A phenylalanine on a loop between two helices marked the site on this target, an HTH-like domain-containing protein from Phocaeicola vulgatus. The binder was a nanobody of 122 residues. Nothing was measured in a lab: all structures were computed, and each effect was judged from a model's assessment of the interface.

Target sequence: MNIDELAQKLEKMFNSGENKNAMTQLFMIIYYDEITRLCQKEFYSINSFCRTLQEKAHLSGKTYYIELRKGYKLAKYVKVRTEYINHW

Starting nanobody: QVQLQESGGGLVQAGGSLRLSCAASGNTLSILFTGWYRQAPGKEREFVAGISSGGYTKYADSVKGRFTISRDNAKNTVYLQMNSLKPEDTAVYYCAVVTIDPSSDGDEGEYWGQGTQVTVSS

Structure prediction before any mutation:
Amino acid sequence: MNIDELAQKLEKMFNSGENKNAMTQLFMIIYYDEITRLCQKEFYSINSFCRTLQEKAHLSGKTYYIELRKGYKLAKYVKVRTEYINHW
Amino acid sequence: QVQLQESGGGLVQAGGSLRLSCAASGNTLSILFTGWYRQAPGKEREFVAGISSGGYTKYADSVKGRFTISRDNAKNTVYLQMNSLKPEDTAVYYCAVVTIDPSSDGDEGEYWGQGTQVTVSS
Repeated sequence: MNIDELAQKLEKMFNSGENKNAMTQLFMIIYYDEITRLCQKEFYSINSFCRTLQEKAHLSGKTYYIELRKGYKLAKYVKVRTEYINHW
Repeated sequence: QVQLQESGGGLVQAGGSLRLSCAASGNTLSILFTGWYRQAPGKEREFVAGISSGGYTKYADSVKGRFTISRDNAKNTVYLQMNSLKPEDTAVYYCAVVTIDPSSDGDEGEYWGQGTQVTVSS
């Protein structure tokens, strides 16, 4: 999965009608392994990846990359409930 | 927190070789990739080579075929083998790491060594 495909998934969750900060963090938790692999392959820092993803997903604020980073940091401590893994 | 120590710089004749080392300590399991950068006097710092924790490598065009980046995971050390050195390779060489757990202290999970001088005489 490339960054454009990930951005499309983020945009869908962001515009789901749920809380935008929560969906932004949840996205990073769901796609943690894929994002880590892509950053390794393409030599993104996590911050540069999050900034690029915010722009490509057309998020409505300039600071959502901060919520993406928060979700990424949380991901190693949590698991997503199975009913929400493929919900969006 | 990652601390970096570069070594292996020095003076060498054109056509010669050097091997730079970047030894990492601290939270080394968080390293996403390690890069070598260089800065010549009066020039901007430029990327030279990088290696990711997944084993991907990347090189600047100016060093392809001459420089090889590698990693010894047991020693937490990244090497830059520099062959066929040219006077244009003269610079201070820096290693830097990017971590997967960005620091809350604002540096985007990026840590730099102090640099090592490489001087290539003609």

Numbering runs sequentially along each chain, without an antibody scheme. Initially, the nanobody's CDR1 and CDR2 gathered around that phenylalanine, target F43, and nearby Q40, while CDR3 reached toward target S45, I46, N47 and Y72. Each candidate was made by mutating the baseline, the best design so far.

The first candidate was L32Y+P102W. Binder L32 lay against target Q40 and I46, and P102 against I46. Per the model, binding moved downward. The tyrosine added target S45 and the tryptophan shifted to Y72 and K73, but binder Y56 lost target F43 and V98 lost S45. Despite new hydrogen bonds to target Q40, the larger rings may have unsettled the fit.

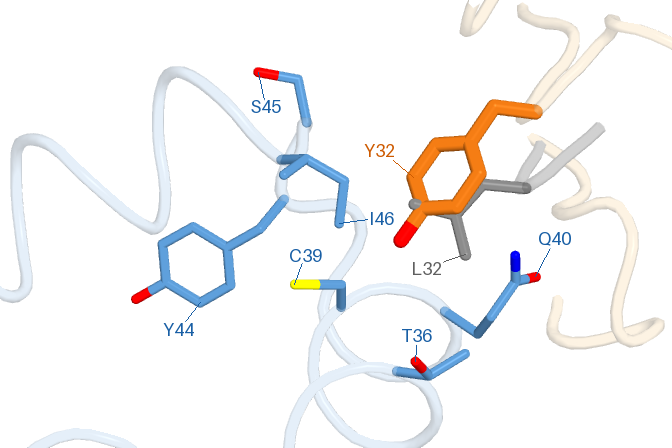
L32Y beside target Q40, S45 and I46, with the old side chain gray, the new one orange and target residues blue. Only one of the repeated predictions is pictured each time, with dashes for its possible hydrogen bonds; the discussion ignores those that don't recur across predictions.

F33L+K58G+P102A changed the binder's contacts with target F43 and Y44 (from F33), F43 (from K58) and I46 (from P102). The predicted complex weakened greatly, and no reliable pose emerged. All three side chains shrank, possibly removing too much packing at once.

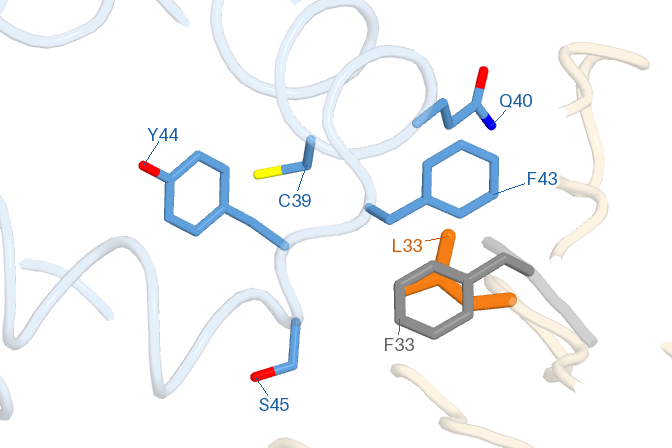
F33L near target F43 and Y44.

F33T+G54A+I100A altered the same phenylalanine, a glycine grazing target Q40, and an isoleucine resting on target Y72. Predicted affinity fell steeply. The model could not place the binder with confidence, so contacts could not identify the cause.

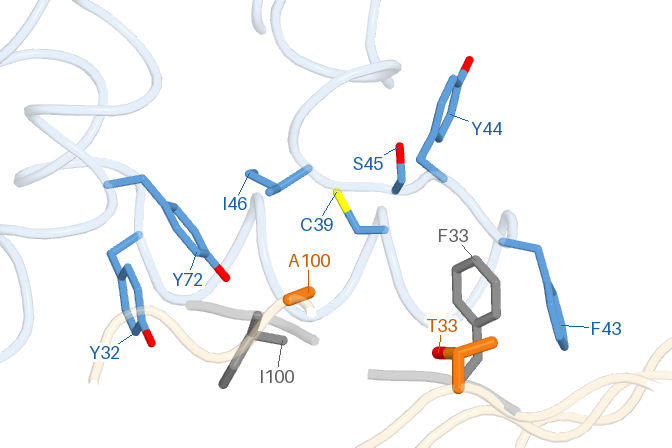
F33T and I100A with target F43, Y44 and Y72.

V98F+P102Y put rings where valine met target S45 and proline met target I46. Modelled binding moved upward, and this became the baseline. Both residues kept their partners. Broader side chains may have covered them better, though neither mutation was tested alone.

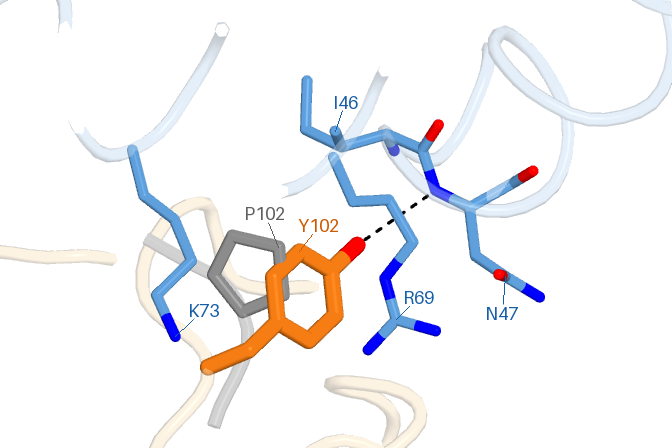
P102Y among target I46, N47, R69 and K73.

In G50W+S53Q+Y56Q, the old glycine skimmed target F43, the serine hydrogen-bonded to Q40, and the tyrosine lay across Q40, K41 and F43. The computed complex weakened sharply. Binder W50 reached F43, but Q53 found no stable partner, Q56 hardly touched the target, and S52 lost its hydrogen bond to the target Q40 backbone. A flexible amide was probably a poor substitute for tyrosine's flat face.

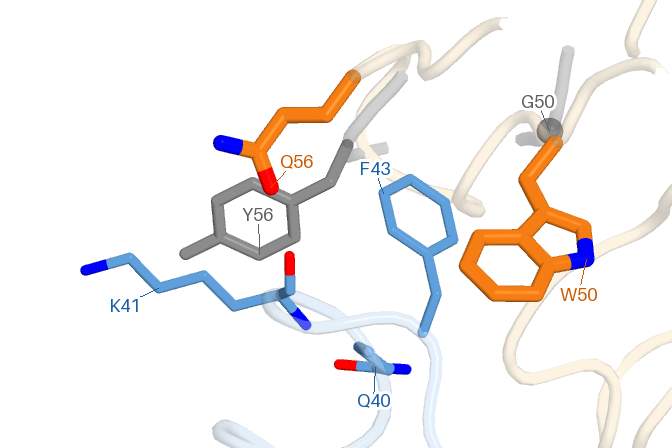
Y56Q and G50W near target Q40, K41 and F43.

G54A+Y102L+S103G changed the glycine beside target Q40, the tyrosine on target I46, and a serine with no lasting contact. Expected affinity climbed, and all three were carried forward. Binder A54 packed against Q40, though Y56 let go of it. L102 touched target I46, R69 and K73, and the G103 backbone hydrogen-bonded to K73. Leucine plausibly suited the long carbon stems of arginine and lysine, while glycine may have let the loop bend closer.

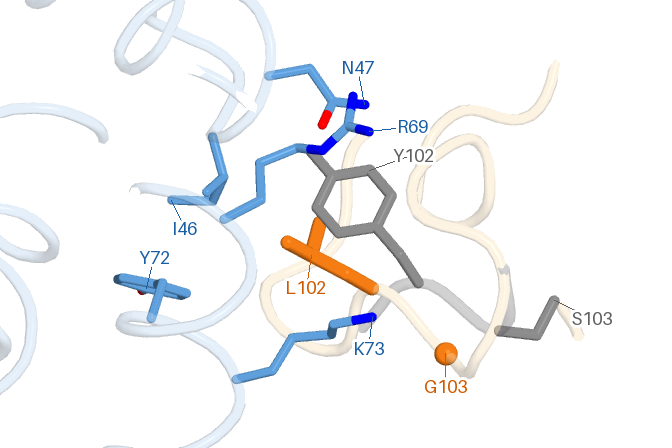
Y102L and S103G beside target I46, R69 and K73.

Next came Y56P+F98Y+G106A. Binder Y56 covered target K41 and F43, F98 sat on S45, and G106 brushed N47 and R69. In the model, binding declined. Y98 kept S45, but proline held only F43 and A106 made no steady contact. Binder S52 and A54 also lost packing on target Q40, and I100 on Y72. Proline's short, rigid ring may have disturbed CDR2.

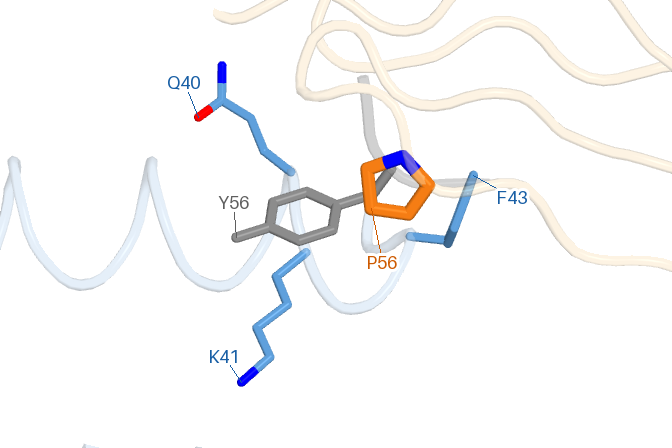
Y56P near target Q40, K41 and F43.

F33H+A54G+L102N replaced residues packed on target F43, Y44 and S45, on Q40, and on I46, R69 and K73, respectively. The complex was predicted to be much weaker. Histidine gained a hydrogen bond to the target Y44 backbone, but glycine scarcely reached Q40 and asparagine only grazed N47 and R69. The new bond apparently could not repay the lost nonpolar packing.

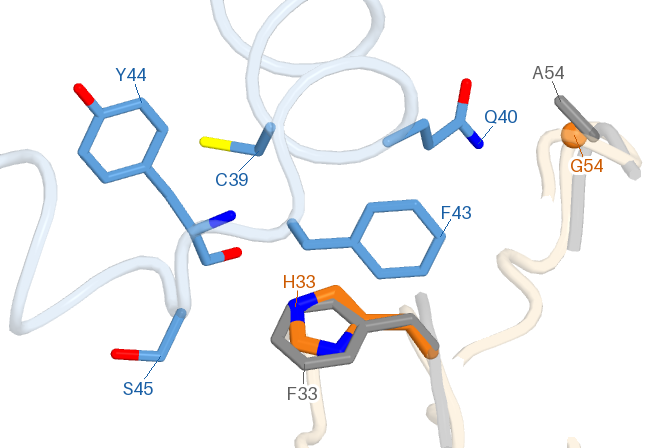
F33H and A54G with target Q40, F43 and Y44.

F33T+S52A+T57I again changed the ring on target F43, Y44 and S45, plus a serine that packed on Q40 and F43 and bonded to the Q40 backbone, and a threonine at the edge of F43. Predicted affinity rose, making this the baseline. Binder T33 and A52 both packed on target Q40 and F43, while I57 stayed peripheral. Framework F47 now met target F43, Y56 regained Q40, and A54 traded its Q40 packing for a backbone hydrogen bond. Smaller residues may have let the target's ring settle deeper. F33T had also been in a candidate with no reliable pose, so its companions evidently mattered.

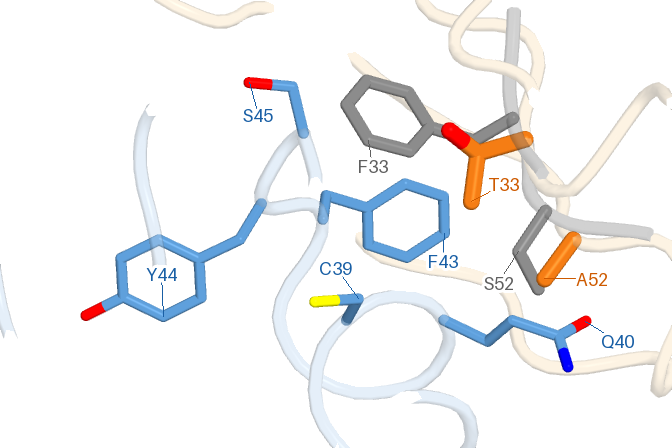
F33T and S52A around target Q40 and F43.

S53R+I100A changed a serine now only skirting target Q40, and the isoleucine on target Y72. Computed binding dropped a long way, leaving no trustworthy pose. Both candidates with I100A had ended this way, hinting that Y72 needed a sizeable nonpolar partner, although the arginine could also have been responsible.

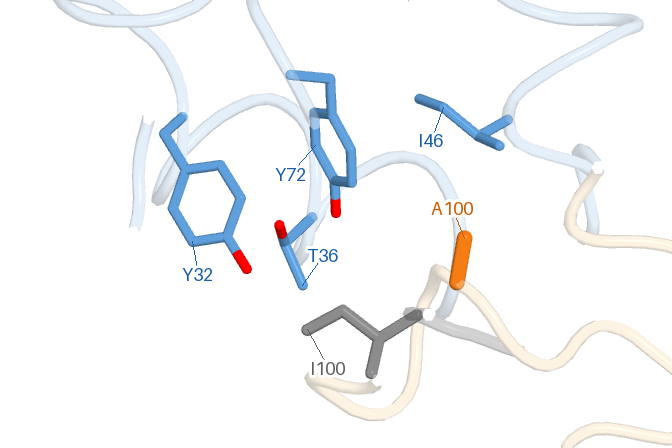
I100A near target I46 and Y72.

S53L+D105W enlarged two residues in faint contact with target Q40 and K73, respectively. The modelled complex weakened markedly. Leucine remained marginal and tryptophan found no partner. Binder D101 and D107 gained salt bridges to target K76 and K73, but L32 lost Q40 and I46, and T33 lost Q40. Outlying charge pairs seemingly could not replace central packing.

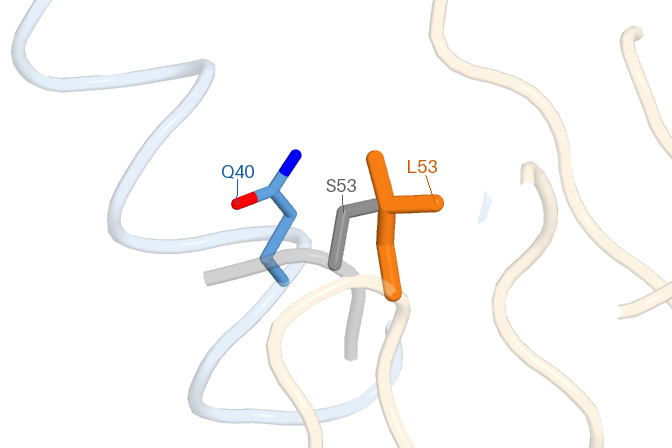
S53L beside target Q40.

In Y56F+K58S+L102I, the tyrosine had covered target Q40, K41 and F43, the lysine had packed on F43 and formed a salt bridge with E42, and the leucine had met I46, R69 and K73. Predicted affinity plunged, and the pose became uncertain. Losing the lysine's charge and reach was a plausible cause, but the two conservative swaps could not be cleared.

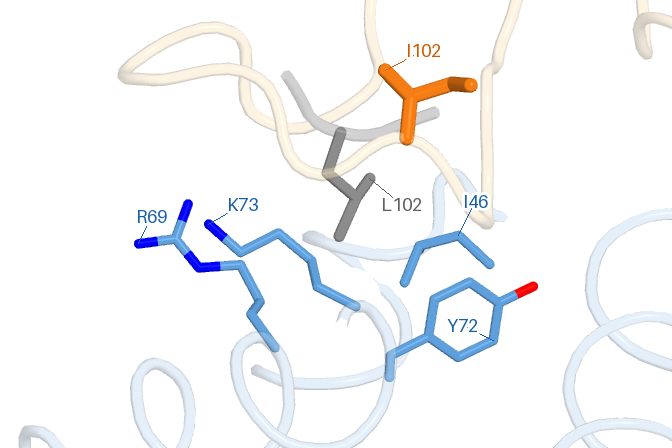
L102I, laid onto the baseline's pose, near target I46, R69 and K73.

A52V+Y56V+F98T changed the alanine on target Q40 and F43, the tyrosine beside it, and the phenylalanine now on target Y44 and S45. The model put binding far below the baseline and found no convincing pose. Short, branched side chains probably could not cover what the two rings had.

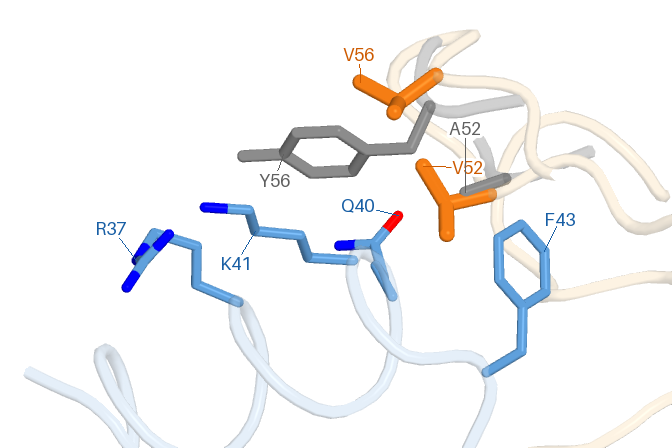
Y56V and A52V, laid onto the baseline's pose, near target Q40, K41 and F43.

L32F+T33A+I57A altered the leucine on target Q40 and I46, the threonine on Q40 and F43, and the isoleucine fringing F43. The predicted complex was greatly weakened. Binder F32 added target C39, yet A33 kept only F43 and A57 lost touch. Binder A52 and A54 lost their hold on target Q40, and I100 left Y72, suggesting that the nanobody had shifted.

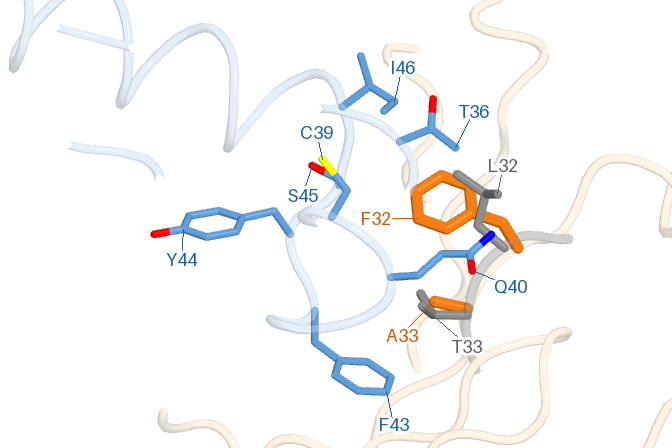
L32F and T33A with target C39, Q40, F43 and I46.

In A52Q+A54H+G103D, binder A52 had packed on target Q40 and F43, A54 had bonded to Q40 through its backbone, and G103 had just reached K73. Expected affinity slid a long way. Glutamine bonded to the target Q40 backbone, but histidine made no stable contact and aspartate formed no salt bridge with K73. Binder L32 and Y56 both came off Q40, perhaps crowded out by the added bulk.

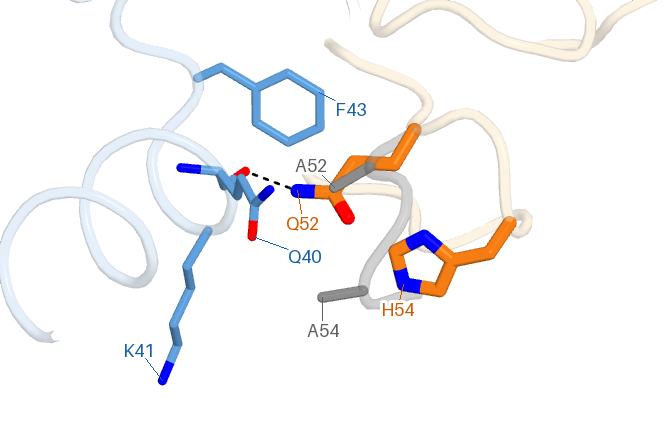
A52Q and A54H near target Q40, K41 and F43.

L32W+A54L+E110H changed the leucine on target Q40 and I46, the alanine bonded to Q40, and a glutamate that packed on and hydrogen-bonded to target S45. Modelled binding moved sharply downward. L54 kept the backbone bond and added packing, but neither W32 nor H110 held the target. Binder F47 lost target F43, and K58 its salt bridge with E42. Tryptophan was likely too large here, and histidine did not replace the glutamate's bond.

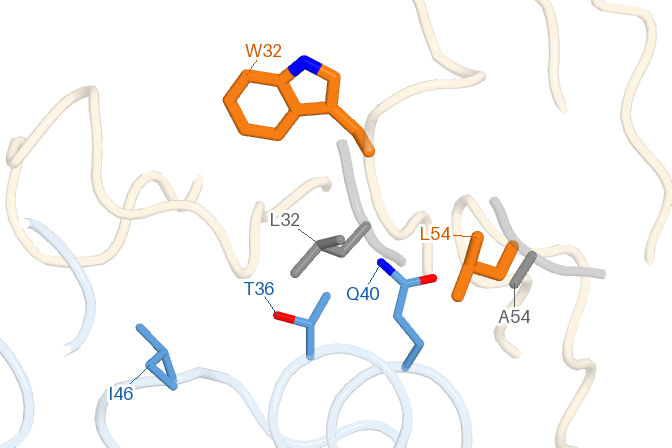
L32W and A54L beside target T36, Q40 and I46.

L32I+T33A+G50D changed both CDR1 residues on target Q40, and the glycine next to target F43. The computed complex weakened severely, with no dependable pose. A charge against the aromatic ring may have been costly, though both CDR1 mutations could have contributed.

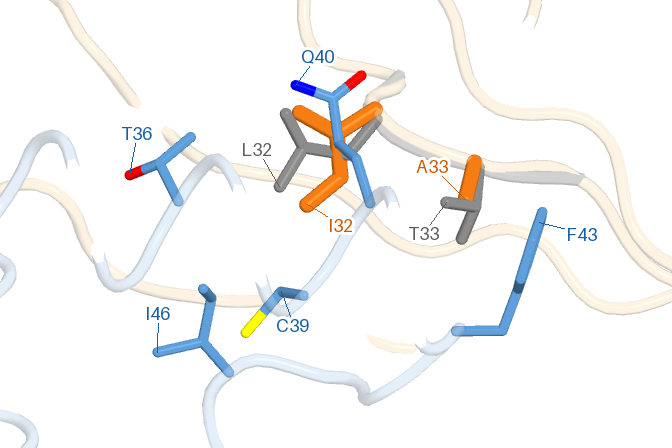
L32I and T33A, laid onto the baseline's pose, near target Q40, F43 and I46.

The best design was therefore the one completed by F33T+S52A+T57I. Relative to the start it carried F33T+S52A+G54A+T57I+V98F+P102L+S103G, and it was predicted to bind far better, with a confidently modelled interface.

Final nanobody: QVQLQESGGGLVQAGGSLRLSCAASGNTLSILTTGWYRQAPGKEREFVAGIASAGYIKYADSVKGRFTISRDNAKNTVYLQMNSLKPEDTAVYYCAVFTIDLGSDGDEGEYWGQGTQVTVSS

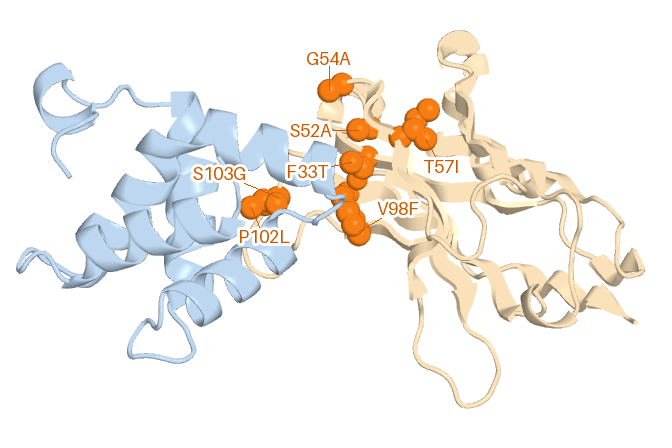
The final complex, with the target pale blue, the binder pale orange, and side chains that differ from the start as orange spheres.

Because mutations always came in groups, preferences at single positions remain inferences. The predictions favor enclosing target Q40 and F43 with small residues at binder positions 33, 52 and 54 (threonine, alanine and alanine), flanked by L32, F47 and Y56. They also favor the long, positive K58, which spanned target F43 and E42. In CDR3, they favor phenylalanine at 98 over target Y44 and S45, isoleucine at 100 against Y72, and leucine at 102 against I46, R69 and K73, followed by a flexible glycine, with E110 hydrogen-bonded to target S45. They disfavor replacing binder L32 or Y56, enlarging positions 50 and 52 to 54, trimming I100 or K58, and trading central packing for an extra hydrogen bond or an outlying salt bridge.